The target was a nucleotidyltransferase family protein from Rhizobiaceae. Its binding site combined hydrophobic side chains from helices and strands with loops bearing several acidic residues. These designs have no measured affinities behind them; every structure and outcome is a prediction.

Target sequence: MSMEKSLEVLNAMVDDGIIETYVIAGAVAALLYIEPTVTEDLDILITFSSSSPGGLVTLGEIVPYLKARGYEQWEKEGLLIEGWPVQFLPASDALDVEALQQAEEIAEDFGSGRQITTRVLSAHHLVAIAIRTGRYKDHARVIAFLDANAVNIELLRDVVKRHGLDGKWGEFLAKTGHDDVLDLNSNP

Starting minibinder sequence: MKSKFAYFVIFLDLYKELTKFLKHGPKGDAEEFVEEIKENFEKYFPYEPSEDLFELFRRRIRE

Predicted starting complex, target first:
Amino acid sequence: MSMEKSLEVLNAMVDDGIIETYVIAGAVAALLYIEPTVTEDLDILITFSSSSPGGLVTLGEIVPYLKARGYEQWEKEGLLIEGWPVQFLPASDALDVEALQQAEEIAEDFGSGRQITTRVLSAHHLVAIAIRTGRYKDHARVIAFLDANAVNIELLRDVVKRHGLDGKWGEFLAKTGHDDVLDLNSNP
Amino acid sequence: MKSKFAYFVIFLDLYKELTKFLKHGPKGDAEEFVEEIKENFEKYFPYEPSEDLFELFRRRIRE
């Protein structure tokens, strides 16, 4: 059981047309950019060939596919795949779709001697999605990226403006007291 | 330096395995597992892990 094997299953789902594409999100994605925290879940943002943001979720195809391959155990909200509870998160709006389209593709040896190709959220989309979500832990992640200088401010500002997140940015500033490094003069 | 993404993913995999030893066996098995990783790091990691990483393993064993 390993992350490498979990990613191989996700890649097979793409190859078999069960999902169109995916991207690693959440705390595992953050490992590419900032100091790690221990996490037990794997958050996977996905799209389907016929799906648009906000369409009916086709998890009904994912679950039977994975069950047929022996993956039918749940840990809370995640389906256990090779030791990792995977949370499938369908793209819900234009920000999610853009984030999937502009993902960082990486090829890494995760310990087996083989290269595994996968996709990870860009720093600016990971931060923008955290701003949109706005829970305490999401705001903590935004602070971590900003204070570590781990996200390009120009790219982040552009994403925030393009996707109408000025209000959510203002909420972040009001709740955390952080400097307005995006210079948006947001009124929450 | 080599990719830290793969390095930390491997760490998380080993951290999960360590947690299984702690849940299902004597604490000595967990300590032997960490020592095995340290003595044979090339089997697990693309480069030598830092002492800070081993401290995280040891902290997990302590609680």

The binder met the site with its first helix. Its Phe5 and Phe8 lay against the target's Leu31, Val9 and Ile10 against the target's Phe110, and Leu12, Asp13 and Lys16 around the target's Trp84. All substitutions below were made in the binder.

The first step changed phenylalanine 8 to tyrosine and lysine 16 to leucine, and was predicted to be tolerated, with no real gain. Tyr8 kept the contacts with the target's Leu31 and Pro36 and added a hydrogen bond to its Glu35. Leu16 gave up a hydrogen bond to the backbone of the target's Glu40 but rested against that residue and Trp84. The starting design stayed in place.

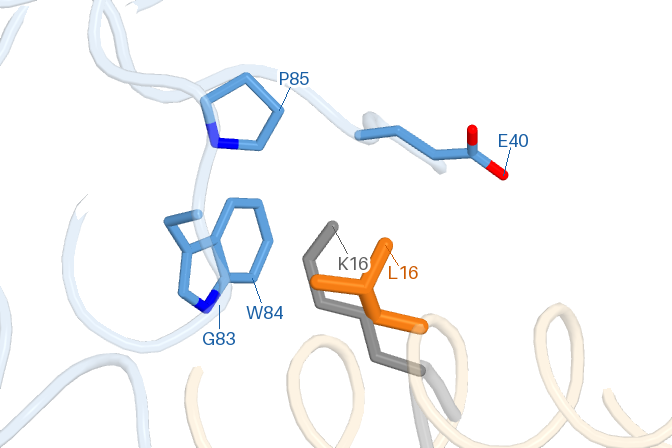
Lysine 16 to leucine near the target's Glu40 and Trp84, with the old side chain gray, the new one orange and target residues blue. Throughout, dashed lines are the polar contacts of just the one model drawn; a bond that most other predictions lack is treated as absent in the text.

Isoleucine 10 to leucine, tyrosine 15 to leucine and lysine 16 to leucine together brought a large predicted loss. The binder could not be placed reliably. Since Leu16 had just been tolerated, suspicion fell on the other substitutions, which altered side chains touching the target's Phe110 and Val38.

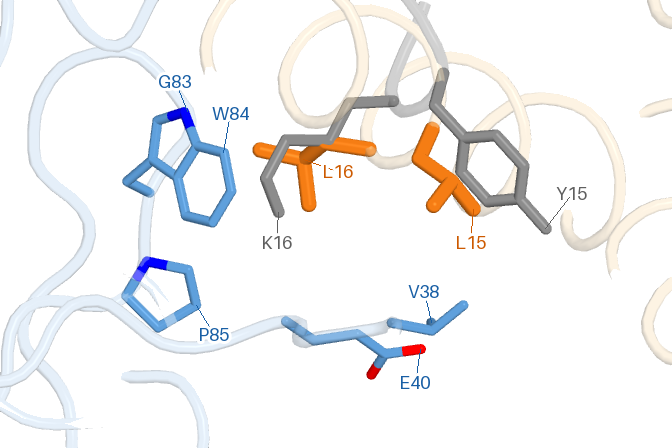
Lysine 16 to leucine and tyrosine 15 to leucine near the target's Val38, Glu40 and Trp84.

With phenylalanine 8 to tyrosine and lysine 16 to glycine, the modelled interface deteriorated sharply, leaving no trustworthy pose. This variant differed from the first only at position 16. Glycine has no side chain to cover the target's Trp84 and tends to destabilize helices, and either could explain its disadvantage against leucine.

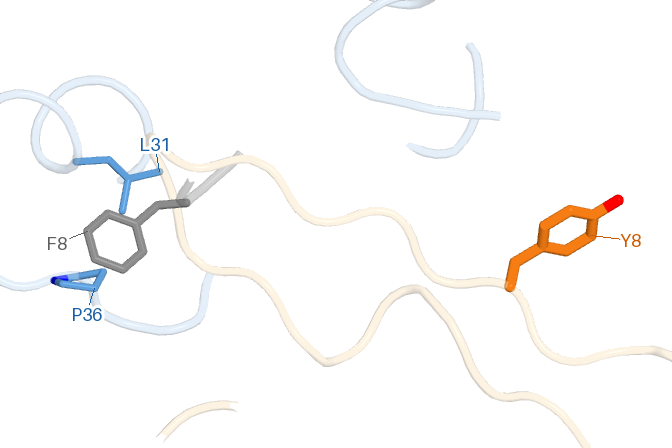
Phenylalanine 8 to tyrosine beside the target's Leu31 and Pro36, with the variant overlaid on the earlier pose.

Next came aspartate 13 to proline, lysine 16 to isoleucine and lysine 20 to arginine, a combination far inferior by the score. Its placement was uncertain. Asp13 had formed hydrogen bonds to the target's Trp84 and Met3 backbone. Proline cannot reproduce these and disrupts helices, making it a plausible, though unisolated, cause.

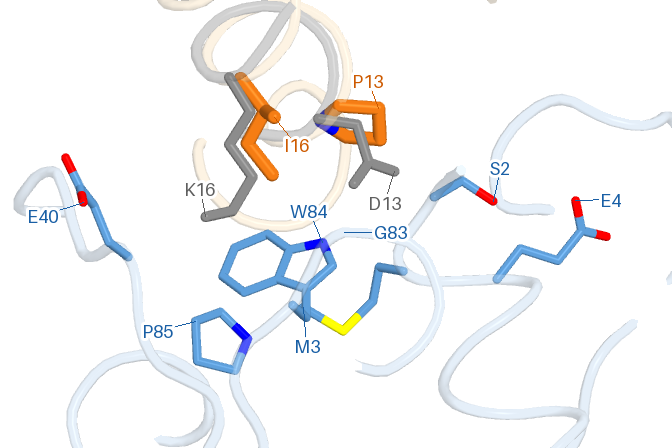
Lysine 16 to isoleucine and aspartate 13 to proline near the target's Met3, Glu40 and Trp84, overlaid on the earlier pose.

Alanine 6 to tyrosine, leucine 12 to phenylalanine and lysine 16 to glutamine were predicted to be severely damaging. No dependable complex emerged. Ala6 had sat against the target's Glu108 and Phe110, and Leu12 against its Trp84, so the larger rings may have crowded the interface.

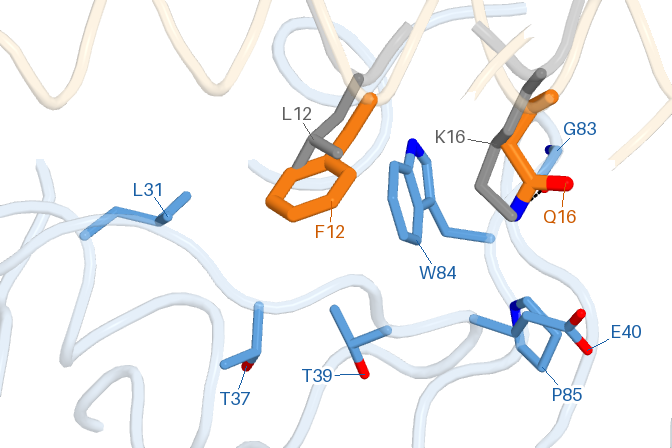
Leucine 12 to phenylalanine and lysine 16 to glutamine near the target's Leu31, Glu40 and Trp84.

Changing lysine 2 to isoleucine and valine 9 to isoleucine gave a predicted gain. Lys2 had made no lasting contact, whereas Ile2 lay against the target's Asp109. Ile9 retained the target's Met3 and Phe110 as partners, perhaps filling that hydrophobic space better with its extra carbon. The binder's Phe8 also reached the target's Thr37. Both substitutions were carried forward in what was now the best design so far.

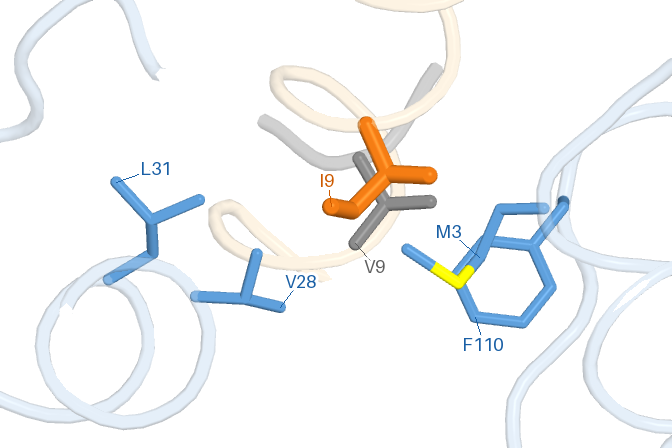
Valine 9 to isoleucine among the target's Met3, Val28, Leu31 and Phe110.

The following step combined lysine 16 to leucine, glutamate 55 to aspartate and arginine 60 to lysine, and the modelled interface improved. Leu16 again exchanged a hydrogen bond for contact with the target's Glu40, while staying against Trp84. In the binder's third helix, Lys60 formed a salt bridge with Glu40 that arginine had not made, and Asp55 stayed clear of the target. Hydrophobic cover and charge pairing may have complemented each other. All three substitutions entered the best design so far.

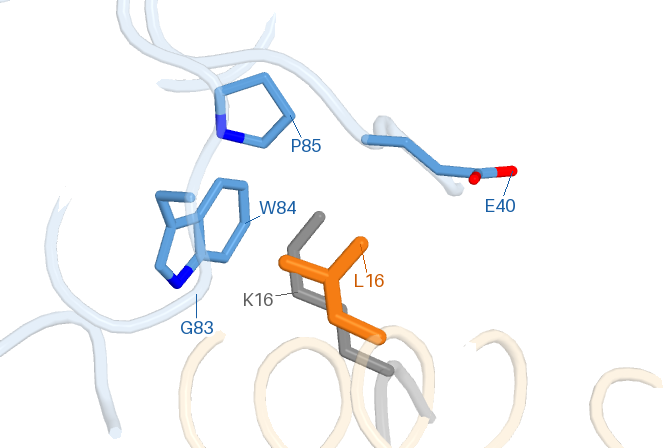
Lysine 16 to leucine beside the target's Glu40, Gly83 and Trp84.

Phenylalanine 8 to tyrosine with threonine 19 to arginine produced a large predicted loss. Phe8 had by now nestled among the target's Leu31, Pro36, Thr37 and Val38, but Tyr8 kept only Pro36. Arg19 formed a salt bridge with the target's Glu40, which threonine had only grazed, while the bridge from the binder's Lys60 disappeared. The new ion pair thus came at the expense of existing contacts.

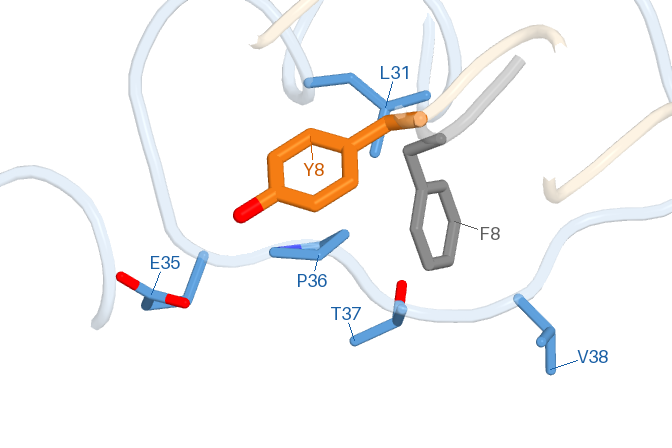
Phenylalanine 8 to tyrosine near the target's Leu31, Pro36, Thr37 and Val38.

After tyrosine 15 to tryptophan and leucine 56 to glutamine, the design was far inferior by the score. Trp15 stayed against the target's Val38 and Glu40 and added a hydrogen bond to the latter. However, polar Gln56 hardly reached Val38, which leucine had covered, and the Lys60 salt bridge was lost. These losses may have outweighed the new bond.

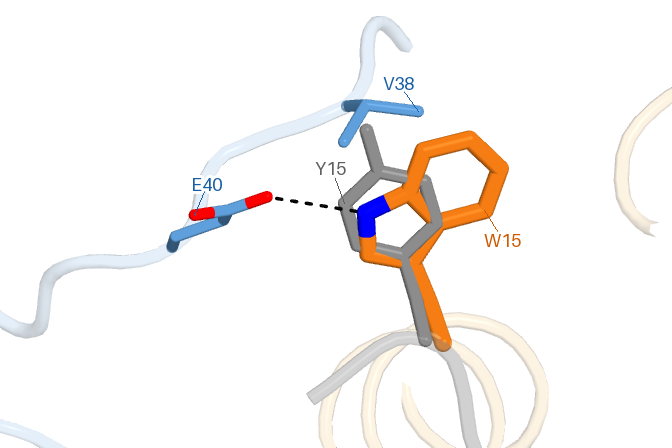
Tyrosine 15 to tryptophan beside the target's Val38 and Glu40.

Phenylalanine 8 to tyrosine, isoleucine 10 to leucine and tyrosine 15 to tryptophan were predicted to be strongly damaging. Leu10 preserved contact with the target's Phe110, and Trp15 again bonded to its Glu40. The visible cost was at Tyr8, which let go of the target's Leu31, Thr37 and Val38.

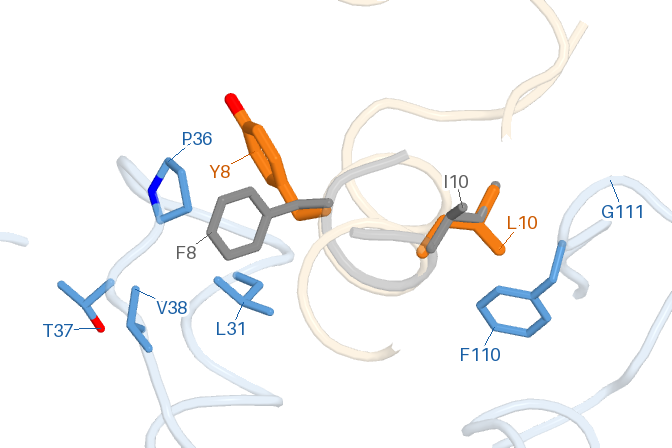
Phenylalanine 8 to tyrosine and isoleucine 10 to leucine near the target's Leu31, Pro36 and Phe110.

The modelled interface also deteriorated greatly with tyrosine 15 to tryptophan, threonine 19 to arginine and glutamate 42 to arginine. Positions 15 and 19 had faced the target's Glu40, while the binder's Glu42 had lain in a loop without a stable target contact. With no reliable pose, contacts could not explain the result.

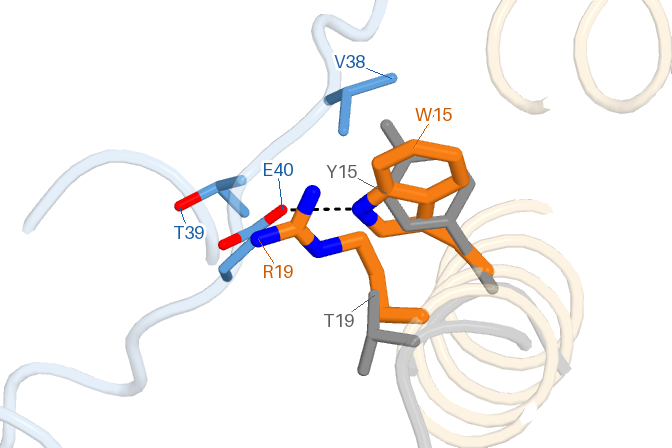
Tyrosine 15 to tryptophan and threonine 19 to arginine near the target's Val38, Thr39 and Glu40.

A steep predicted loss followed threonine 19 to arginine, leucine 53 to phenylalanine and leucine 56 to glutamine. Phe53 newly touched the target's Pro36, Thr37 and Val38, Gln56 bonded to the Val38 backbone, and Arg19 paired with the target's Glu40. Meanwhile the binder's Phe8 lost the target's Leu31, Thr37 and Val38. The third helix seemed to have gained its hold on this loop at the first helix's expense.

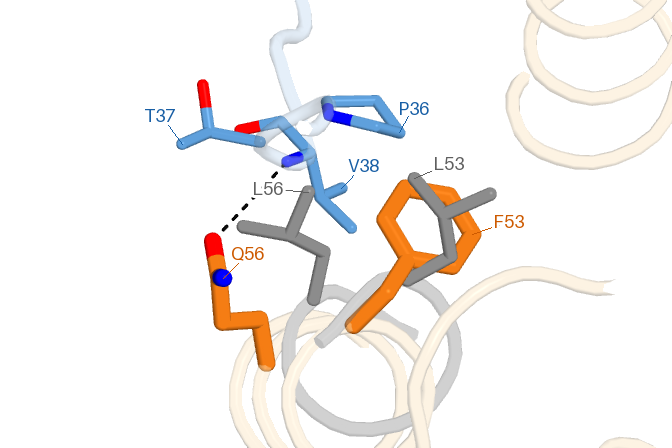
Leucine 56 to glutamine and leucine 53 to phenylalanine at the target's Pro36, Thr37 and Val38, with the old binder overlaid on the new pose.

Serine 3 to asparagine, aspartate 13 to glutamate and lysine 20 to valine left the design far inferior by the score, its position unresolved. Ser3 had hydrogen-bonded to the target's Glu108, Asp13 to its Met3 and Trp84, and Lys20 had touched its Met1. Hydrogen bonds depend on reach, so even conservative lengthening may have upset them.

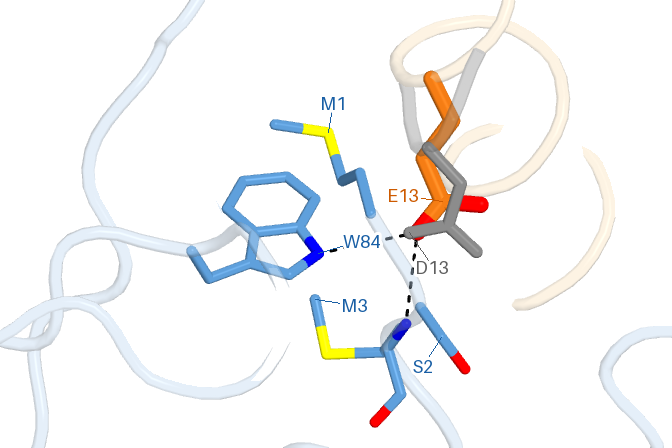
Aspartate 13 to glutamate near the target's Ser2, Met3 and Trp84.

Phenylalanine 11 to leucine and leucine 53 to phenylalanine were predicted to be highly damaging. Position 11 lost its marginal contact with the target's Val38, while Phe53 reached its Pro36. As in the earlier Phe53 variant, Phe8 parted from the target's Leu31, Thr37 and Val38, suggesting that the two rings competed for the loop.

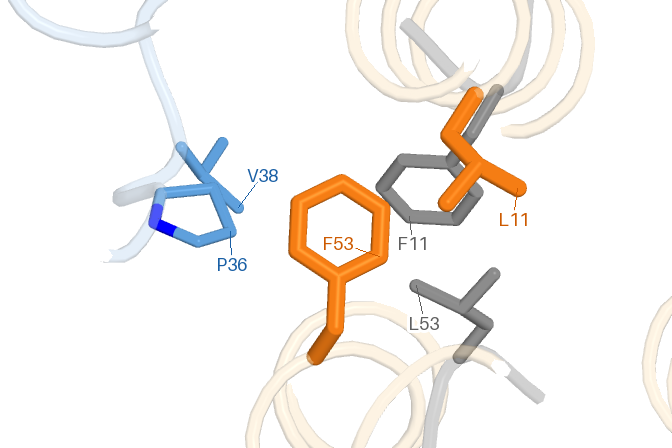
Phenylalanine 11 to leucine and leucine 53 to phenylalanine near the target's Pro36 and Val38.

When phenylalanine 8 to tryptophan was paired with leucine 56 to phenylalanine, the modelled interface deteriorated markedly. Trp8 held the target's Leu31 and Pro36 but not Thr37 or Val38, and Phe56 also left Val38. The binder's Tyr15 and Lys60 both lost the target's Glu40. Larger side chains apparently fitted this loop less closely.

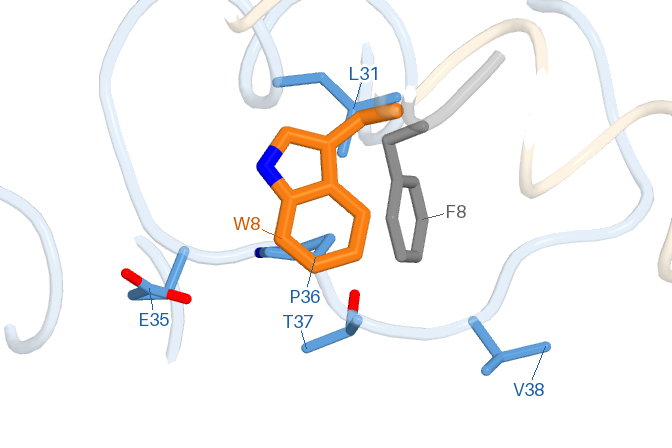
Phenylalanine 8 to tryptophan near the target's Leu31, Pro36, Thr37 and Val38.

Tyrosine 15 to tryptophan and threonine 19 to arginine gave a large predicted loss. Trp15 hydrogen-bonded to the target's Glu40, and Arg19 formed salt bridges with both its Glu40 and Glu75. The Lys60 bridge vanished, but the contacts alone did not account for so large a drop.

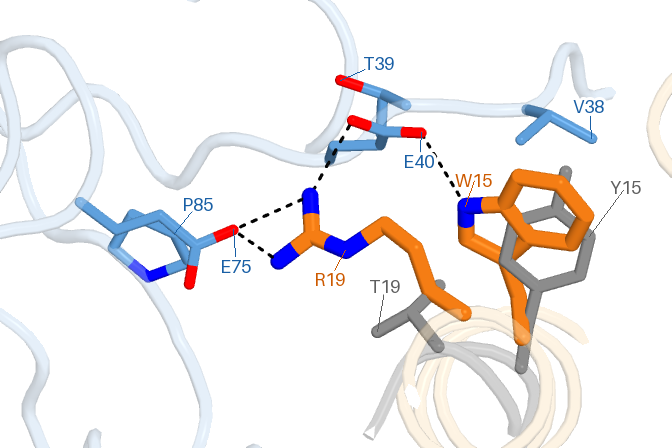
Tyrosine 15 to tryptophan and threonine 19 to arginine near the target's Val38, Glu40 and Glu75.

Lysine 4 to alanine, phenylalanine 5 to tyrosine and phenylalanine 11 to histidine proved far inferior by the score, and yielded no credible placement. Lys4 had not engaged the target, and Phe11 scarcely had. Phe5, however, had sat among the target's Leu31, Leu32, Ile106 and Phe110, a nonpolar setting where a hydroxyl might be costly.

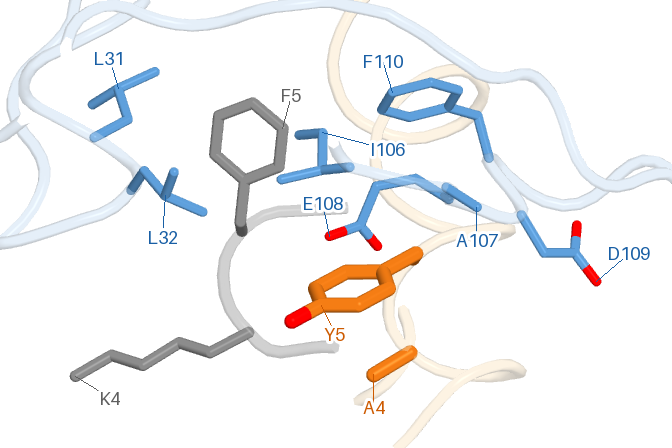
Phenylalanine 5 to tyrosine and lysine 4 to alanine near the target's Leu31, Leu32, Ile106 and Phe110, overlaid on the earlier pose.

Phenylalanine 8 to tyrosine, tyrosine 15 to tryptophan and tyrosine 44 to arginine were predicted to be very damaging. Tyr8 retained the target's Leu31 and Pro36 but lost Thr37 and Val38. Trp15's hydrogen bond to the target's Glu40 and Arg44's faint contact with its Phe110 and Gly111 apparently did not compensate.

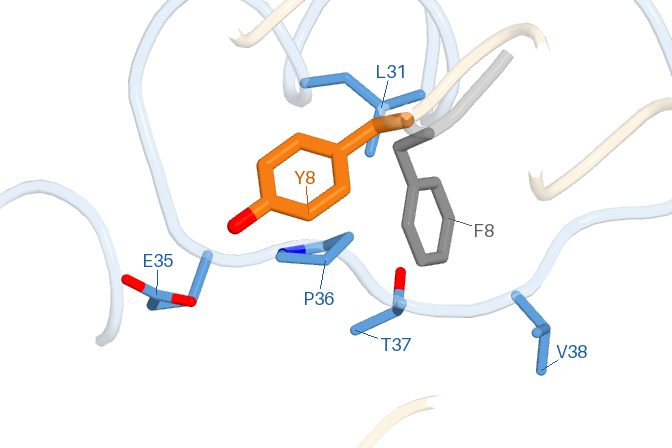
Phenylalanine 8 to tyrosine near the target's Leu31, Glu35, Pro36 and Val38.

The best design overall therefore came from the seventh step, carrying Ile2, Ile9, Leu16, Asp55 and Lys60. It was far superior to the start by the score, and its interface was predicted with confidence.

Final sequence: MISKFAYFIIFLDLYLELTKFLKHGPKGDAEEFVEEIKENFEKYFPYEPSEDLFDLFRRKIRE

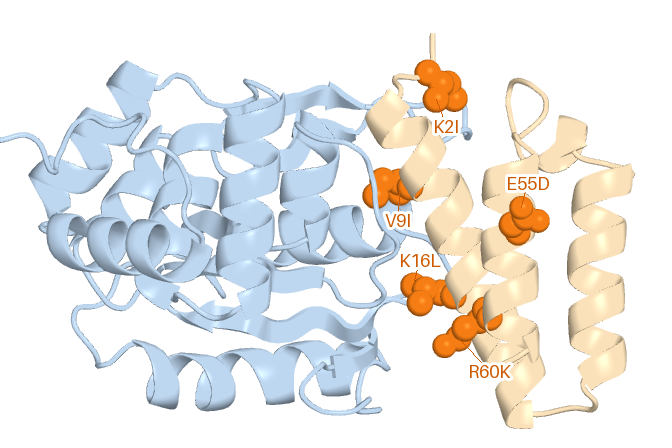
The final complex, with the target pale blue, the binder pale orange and side chains that differ from the start as orange spheres.

For this target, the predictions favor a helix with a closely fitted hydrophobic face. Phe5, Ala6, Ile9 and Ile10 surround the target's Phe110, with Ile2 beside its Asp109. Phe8, Tyr15 and Leu56 hold the target's loop around Val38, and Leu12 and Leu16 cover its Trp84. The favored polar partners are Ser3 for the target's Glu108, Asp13 for its Met3 backbone and Trp84, Lys23 for its Glu75, and Lys60 for its Glu40.

The predictions argue against glycine or proline in the binding helix, and against bulk that loosens Phe8 from the loop. Tyrosine at position 8 was tolerated only in an early combination, and every variant with Trp15, Arg19, Phe53 or Gln56 fared much worse, although none was tested alone. Extra hydrogen bonds and salt bridges were no guarantee of a predicted gain; the favored designs added contacts while keeping their hydrophobic anchors seated.